The target is a protein from a marine metagenome that contains the core domain of the adaptor protein ClpS. The binding site lies on its helices and combines nonpolar side chains with acidic and other polar ones.

Target sequence: MEIVIETPQIQDPKRHVKVRPKIKKPNLFAVILVNDNFTTMEFVIYILKTIFEKSDEEAMAIMLNVHQKGKGTAGVYPFQIAEQKAYETKMAAQANEYPLQVELDEIDT

Starting minibinder, 75 residues: SAFEQLSKREREKYFEQKDELKKEGISEEEVEEAANFFLEFFEKNLKGMSEEKVVRMAEVFFKQMAINFKEMAAQ

Co-folded model of the target and the binder:
Amino acid sequence: MEIVIETPQIQDPKRHVKVRPKIKKPNLFAVILVNDNFTTMEFVIYILKTIFEKSDEEAMAIMLNVHQKGKGTAGVYPFQIAEQKAYETKMAAQANEYPLQVELDEIDT
Amino acid sequence: SAFEQLSKREREKYFEQKDELKKEGISEEEVEEAANFFLEFFEKNLKGMSEEKVVRMAEVFFKQMAINFKEMAAQ
Repeated sequence: MEIVIETPQIQDPKRHVKVRPKIKKPNLFAVILVNDNFTTMEFVIYILKTIFEKSDEEAMAIMLNVHQKGKGTAGVYPFQIAEQKAYETKMAAQANEYPLQVELDEIDT
Repeated sequence: SAFEQLSKREREKYFEQKDELKKEGISEEEVEEAANFFLEFFEKNLKGMSEEKVVRMAEVFFKQMAINFKEMAAQ
């Protein structure tokens, strides 16, 4: 039998012990861009549109939050994706010699 | 100047949005700050876009500025 159903059914009566682990819902993480005095508006817009796939309007609104309020949320993702996008952002900033800081914030639900 | 590079329709939207900020109680100083910041943003990021796109971007820009001014004033 090629397909194994792991969750609701126990097909082997000899197995009295619970055979599947408890699985927690993955938490979501916000990728946060932090304002600085050197990273340009153009670069922030570029990052938001490419790495975070934001529209022109969304990217502009997030950039305004970064500029006026000091931080802006670039997107919300499961941890592995958020970490990957934060890494890509850091690498792009370093390649252009910008000091752009990126934080990950866990979203409480 | 960046303002002189705006089309007639884009200038009309710019003044409309400044007036909307004033109606929302945003101070004259903050209205001028938002207006000047939009012109800088336009010059660096929006030149070469269609007139329709620039008009839409101006509307979103000023609305977001208003939201942010109100939030900062409430703190």

At the start, binder Phe37 and Phe41 in helix 2 and Phe61 in helix 3 cover a nonpolar patch formed by target Met41, Ile45, Met60, Met63 and Leu64. Helix 3 also reaches target Asp56 and Glu57 at one end, and target Asn65, Gln68 and Lys69 at the other. All structures and effects on binding come from computational prediction, and none is measured. Each candidate is made from, and compared with, the best design so far, called the parent.

## Candidate 1: F41W

Binder Phe41, in helix 2, rests against target Ile45, Met60 and Met63. F41W is a large predicted loss for binding and is discarded. Tryptophan keeps these partners and adds target Met41, so the contacts do not explain the loss. The bulkier ring may simply fit less well.

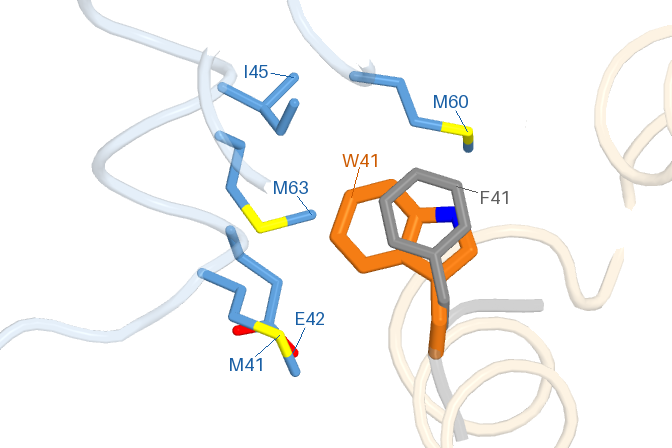
F41W near target Met41, Glu42, Ile45, Met60 and Met63, with the old side chain gray, the new one orange and target residues blue. These views use one predicted model apiece and draw its polar contacts as dashes; only those that persist from model to model count as bonds in the text.

## Candidate 2: F41V+F61W

Binder Phe41 contacts target Ile45, Met60 and Met63, while binder Phe61 lies on target Met60 and Leu64. In this binder, F41V+F61W sharply reduces predicted binding, and the parent stays. No reliable bound arrangement emerges. Shrinking one side chain and enlarging the other may spoil the fit to the nonpolar patch, but their effects cannot be separated.

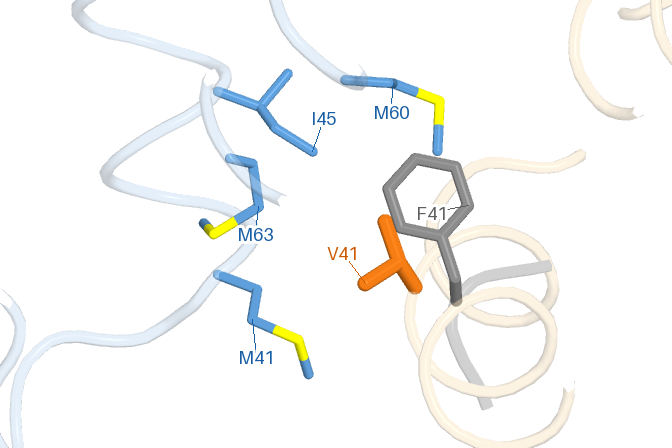
F41V with target Met41, Ile45, Met60 and Met63.

## Candidate 3: F61G

This change removes the helix 3 ring that covers target Met60 and Leu64. The computed consequence of F61G is that binding worsens greatly, so it is dropped. Glycine only grazes those residues. Binder Phe38 now reaches both, but binder Glu40, Phe41 and Val60 lose contact with target Met41, Met63 and Met60, respectively. Lost nonpolar burial and a more flexible helix are plausible causes.

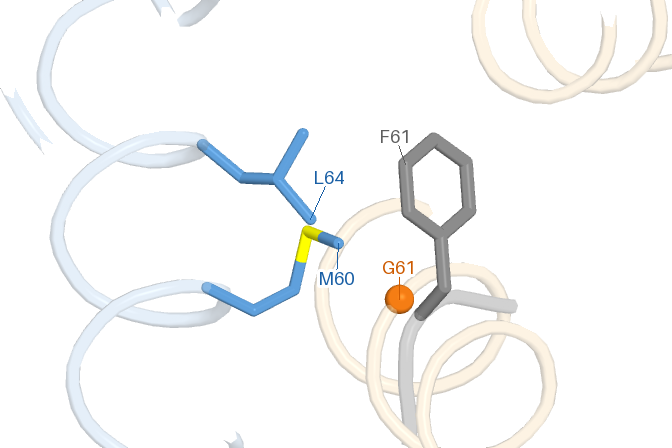
F61G with target Met60 and Leu64.

## Candidate 4: F37L

Binder Phe37, in helix 2, touches target Met41, Leu64 and His67. Predicted affinity following F37L turns out essentially unchanged, and the parent is retained. Leucine keeps target Met41 and His67 but loses Leu64, while binder Met72 gains target Lys69. A smaller nonpolar side chain appears adequate in this background.

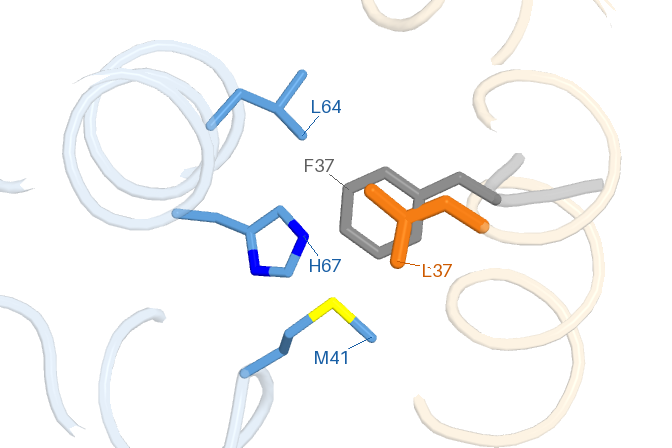
F37L with target Met41, Leu64 and His67.

## Candidate 5: V60L

Binder Val60, in helix 3, sits against target Glu57 and Met60. V60L is a predicted gain for binding, and this candidate becomes the parent. Leucine touches only target Glu57, and binder Met72 gains target Lys69. The contacts offer no clear explanation, though leucine favors a helix more than β-branched valine does and may steady this segment.

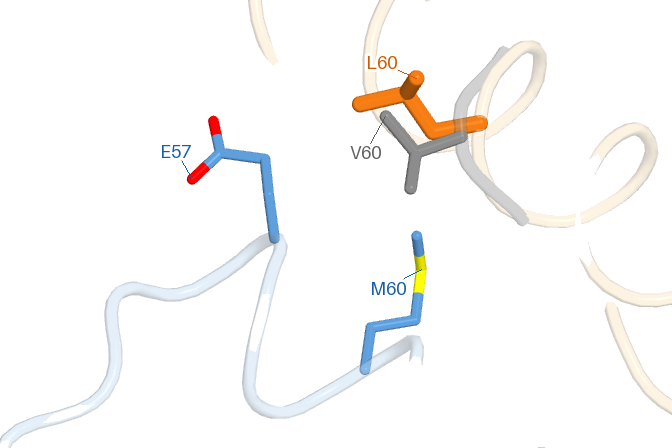
V60L with target Glu57 and Met60.

## Candidate 6: F61R

A charged side chain replaces binder Phe61 over target Met60 and Leu64. In this binder, F61R strongly reduces modelled binding and is not kept. The binder cannot be placed on the target with confidence. Burying a charge against nonpolar residues is probably costly.

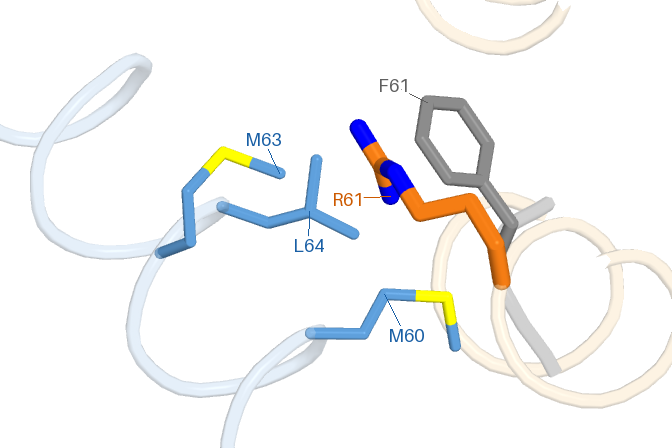
F61R, laid onto the parent's pose, with target Met60, Met63 and Leu64.

## Candidate 7: Q64L

In the parent, binder Gln64 in helix 3 lies against target Ala61 and Leu64. With Q64L, the prediction is that binding holds, and the parent stays. Leucine keeps both partners, binder Leu60 gains target Met60, and binder Asn68 adds a hydrogen bond to target Lys69. The position seems to supply packing that either side chain can provide.

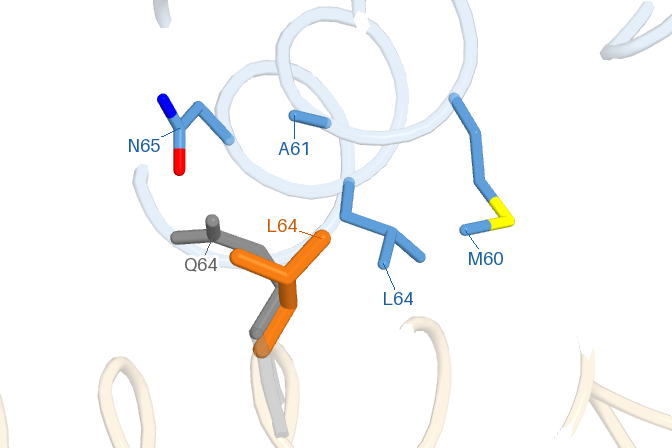
Q64L with target Met60, Ala61, Leu64 and Asn65.

## Candidate 8: K44S+N68P

Binder Lys44, in helix 2, leans on target Glu42. Binder Asn68, in helix 3, hydrogen-bonds to target Asn65 and Gln68 and touches Lys69. Computed affinity following K44S+N68P turns out far lower, and neither change is kept.

Serine scarcely reaches target Glu42, and proline makes no lasting target contact. Binder Glu71 loses its salt bridge to target Lys69, and binder Phe37 and Met65 lose target Met63 and Leu64, respectively. Proline removes the side-chain amide and may distort the helix, although K44S could also contribute.

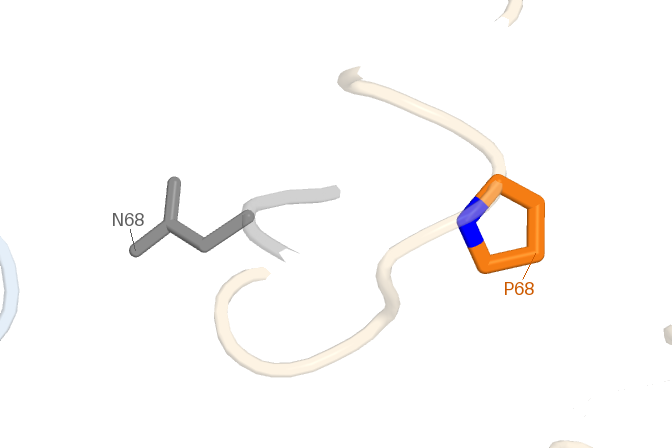
N68P, with the parent binder laid onto the new pose and no target residue near enough to draw.

## Candidate 9: F61L+F69Y

In helix 3, binder Phe61 covers target Met60 and Leu64, whereas binder Phe69 only brushes target Gln68. F61L+F69Y is a large loss for predicted binding and is discarded. The modelled complex is too uncertain to assign contacts. Leucine may not fill the space of the ring at position 61, but an effect of the tyrosine cannot be excluded.

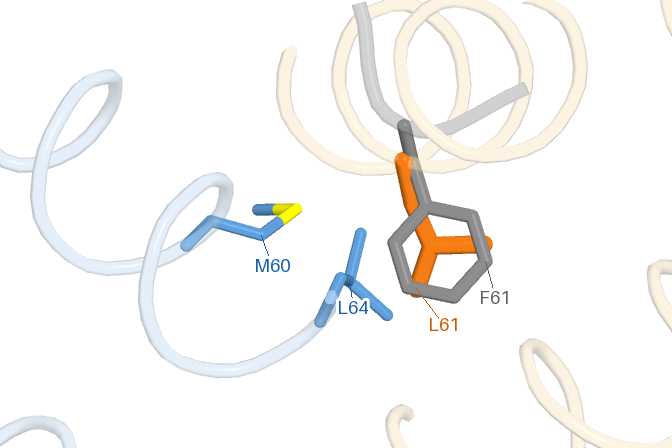
F61L with target Met60 and Leu64.

## Candidate 10: F61H

An imidazole replaces the binder's phenyl ring on target Met60 and Leu64. In this binder, F61H is predicted to reduce binding severely, and the parent stands. No dependable binding mode is found. Histidine is smaller and more polar than phenylalanine, which suggests that aromatic character alone does not satisfy this patch.

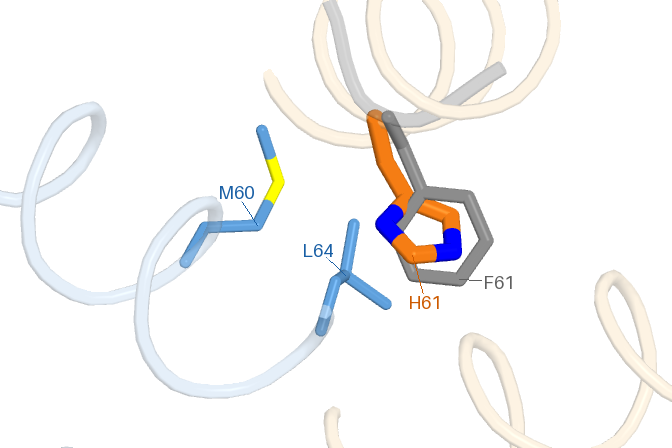
F61H, laid onto the parent's pose, with target Met60 and Leu64.

## Candidate 11: N68V

Binder Asn68 forms hydrogen bonds with target Asn65 and Gln68 and rests against Gln68 and Lys69. The modelled consequence of N68V is that binding worsens greatly, so it is dropped. The binder's placement becomes uncertain. Valine has no side-chain donor or acceptor, so this single change points to the asparagine's hydrogen bonds as an anchor.

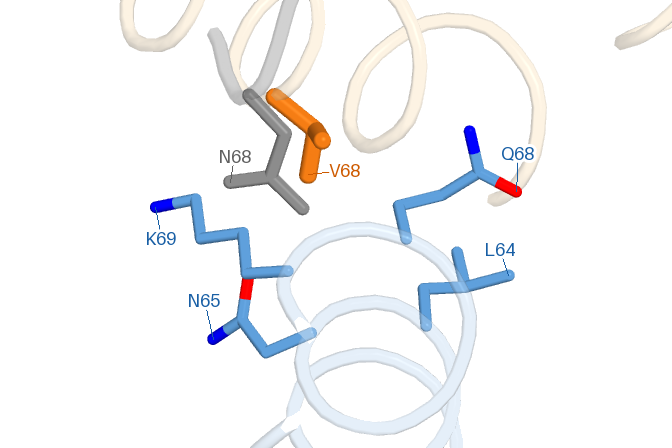
N68V with target Leu64, Asn65, Gln68 and Lys69.

## Candidate 12: F37L+E71N

In the current parent, binder Phe37 touches target Met41, Met63, Leu64 and His67, and binder Glu71, late in helix 3, forms a salt bridge with target Lys69. Expected affinity following F37L+E71N turns out far lower, and the pair is discarded. No trustworthy complex is obtained.

Because F37L alone is neutral in candidate 4, loss of the salt bridge is a reasonable suspect. However, the parent has since acquired V60L, and E71N is not tested alone, so the attribution is tentative.

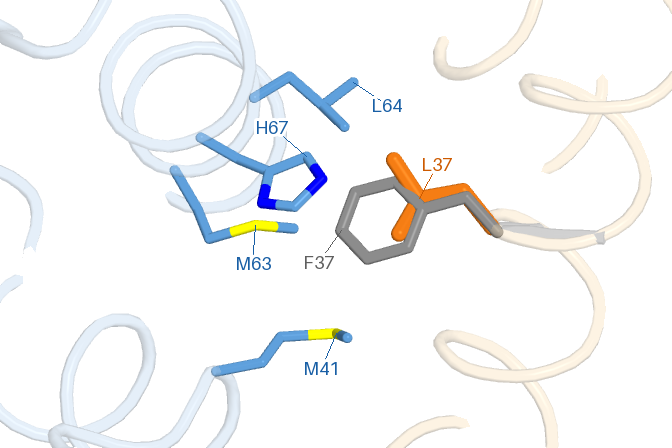
F37L, laid onto the parent's pose, with target Met41, Met63, Leu64 and His67.

## Candidate 13: R56H

Binder Arg56, in helix 3, has no consistent contact with the target. R56H is a gain for predicted binding and is carried forward. Histidine lies against target Glu57 and hydrogen-bonds to it. The shorter, less flexible side chain probably holds a donor near the carboxylate more steadily than arginine does.

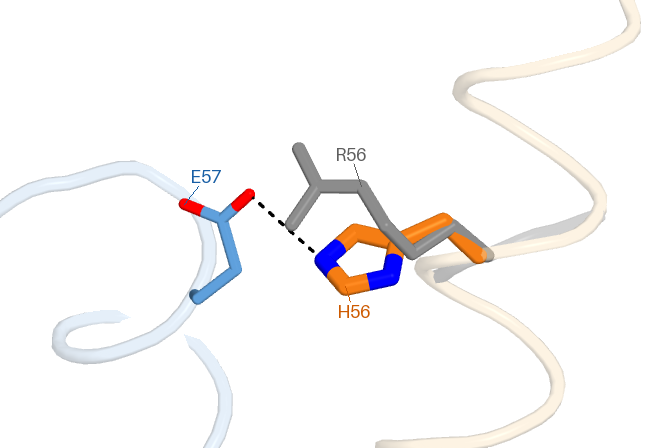
R56H with target Glu57.

## Candidate 14: N45V+M65I

Binder Asn45, in helix 2, only skims target Met41, Glu42 and Ile45, while binder Met65, in helix 3, contacts target Leu64 and Gln68. In this binder, N45V+M65I boosts computed binding, and both changes enter the parent.

Valine settles against target Glu42 and Ile45, plausibly extending the nonpolar interface. Isoleucine gives up target Leu64 but stays against Gln68, with which it now shares a backbone hydrogen bond. This candidate alone does not show which change is responsible.

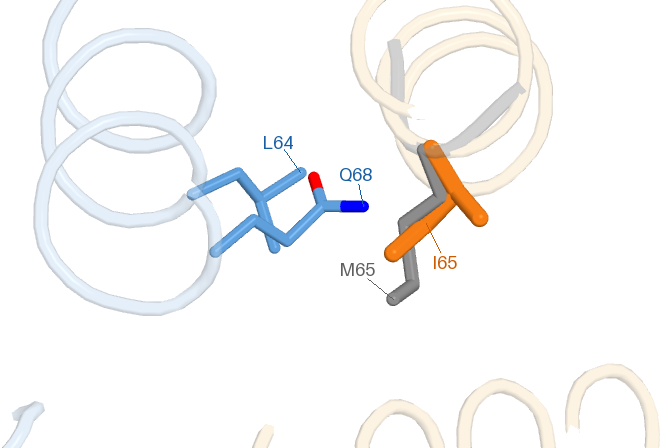
M65I with target Leu64 and Gln68.

## Candidate 15: F41I

Binder Phe41 now spans target Met41, Ile45, Met60 and Met63. With F41I, the prediction is that binding worsens, and phenylalanine is retained. Isoleucine reaches only target Met41 and Met63, and the backbone hydrogen bond between binder Ile65 and target Gln68 disappears. Together with F41W, this suggests a space matched to phenylalanine, where both larger and smaller side chains fit less well.

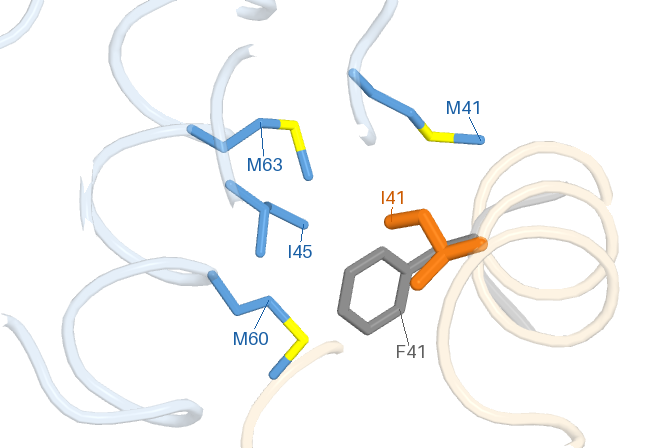
F41I with target Met41, Ile45, Met60 and Met63.

## Candidate 16: I65M

This change restores methionine in place of binder Ile65, which touches target Gln68 and shares a backbone hydrogen bond with it. Predicted affinity following I65M turns out about the same, so the parent keeps isoleucine. Methionine preserves both interactions and regains target Leu64. Since the reversal has little effect, N45V probably accounts for the gain in candidate 14.

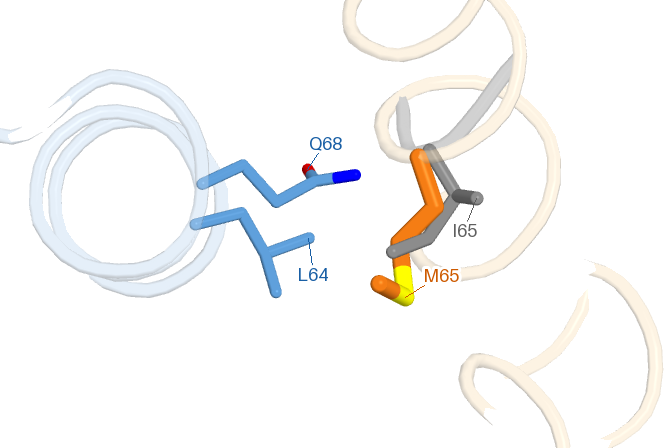
I65M with target Leu64 and Gln68.

## Candidate 17: I65N+N68R

Binder Ile65 and Asn68 both engage target Gln68, and Asn68 also hydrogen-bonds to target Asn65 and touches target Lys69. I65N+N68R is a large predicted loss for binding and is not adopted. The bound arrangement is unresolved. Arginine may be too long to reproduce the asparagine's hydrogen bonds and may be repelled by target Lys69, while a polar residue at binder position 65 may weaken packing. Neither change is isolated.

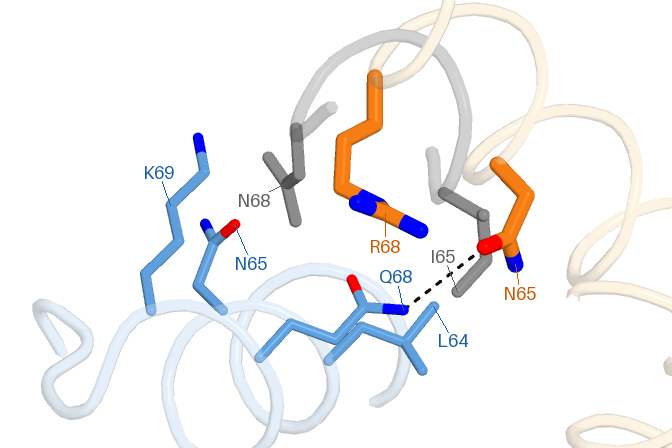
I65N+N68R with target Leu64, Asn65, Gln68 and Lys69.

## Final design

The best design overall is candidate 14, which carries N45V+R56H+V60L+M65I. Its predicted binding is far better than that of the starting design, and its interface is modelled with confidence.

Final sequence: SAFEQLSKREREKYFEQKDELKKEGISEEEVEEAANFFLEFFEKVLKGMSEEKVVHMAELFFKQIAINFKEMAAQ

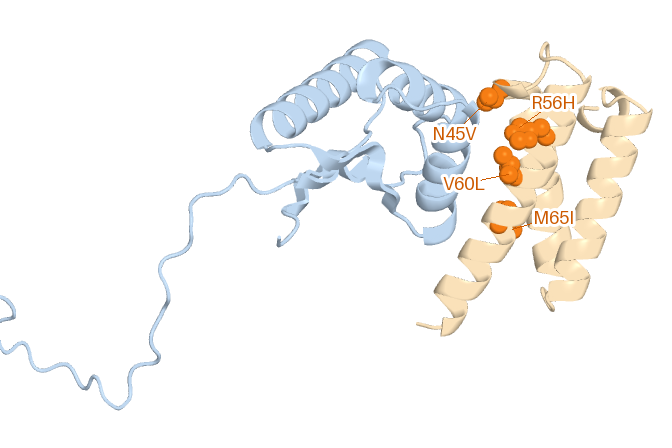
The final complex, with the target pale blue, the binder pale orange and the side chains that differ from the start as orange spheres.

## What the target favors in a binder

The predictions favor phenylalanine at binder positions 41 and 61, covering the target's nonpolar patch around Met60, and asparagine at position 68, hydrogen-bonded to target Asn65 and Gln68. Around this core, they favor histidine at binder position 56 as a partner for target Glu57, leucine at 60 and, probably, valine at 45 against target Glu42 and Ile45. The salt bridge from binder Glu71 to target Lys69 appears worth keeping, although the evidence comes only from paired changes.

There is more latitude at binder position 64, which accepts glutamine or leucine, and at 65, which accepts methionine or isoleucine. Leucine at 37 is tolerated in the starting design, but its effect in later parents is uncertain.

The predictions argue against enlarging or shrinking binder Phe41, replacing binder Phe61 with a tiny, polar or charged residue, and giving up the short hydrogen-bonding side chain of binder Asn68. They favor leaving these anchors intact and improving the positions around them.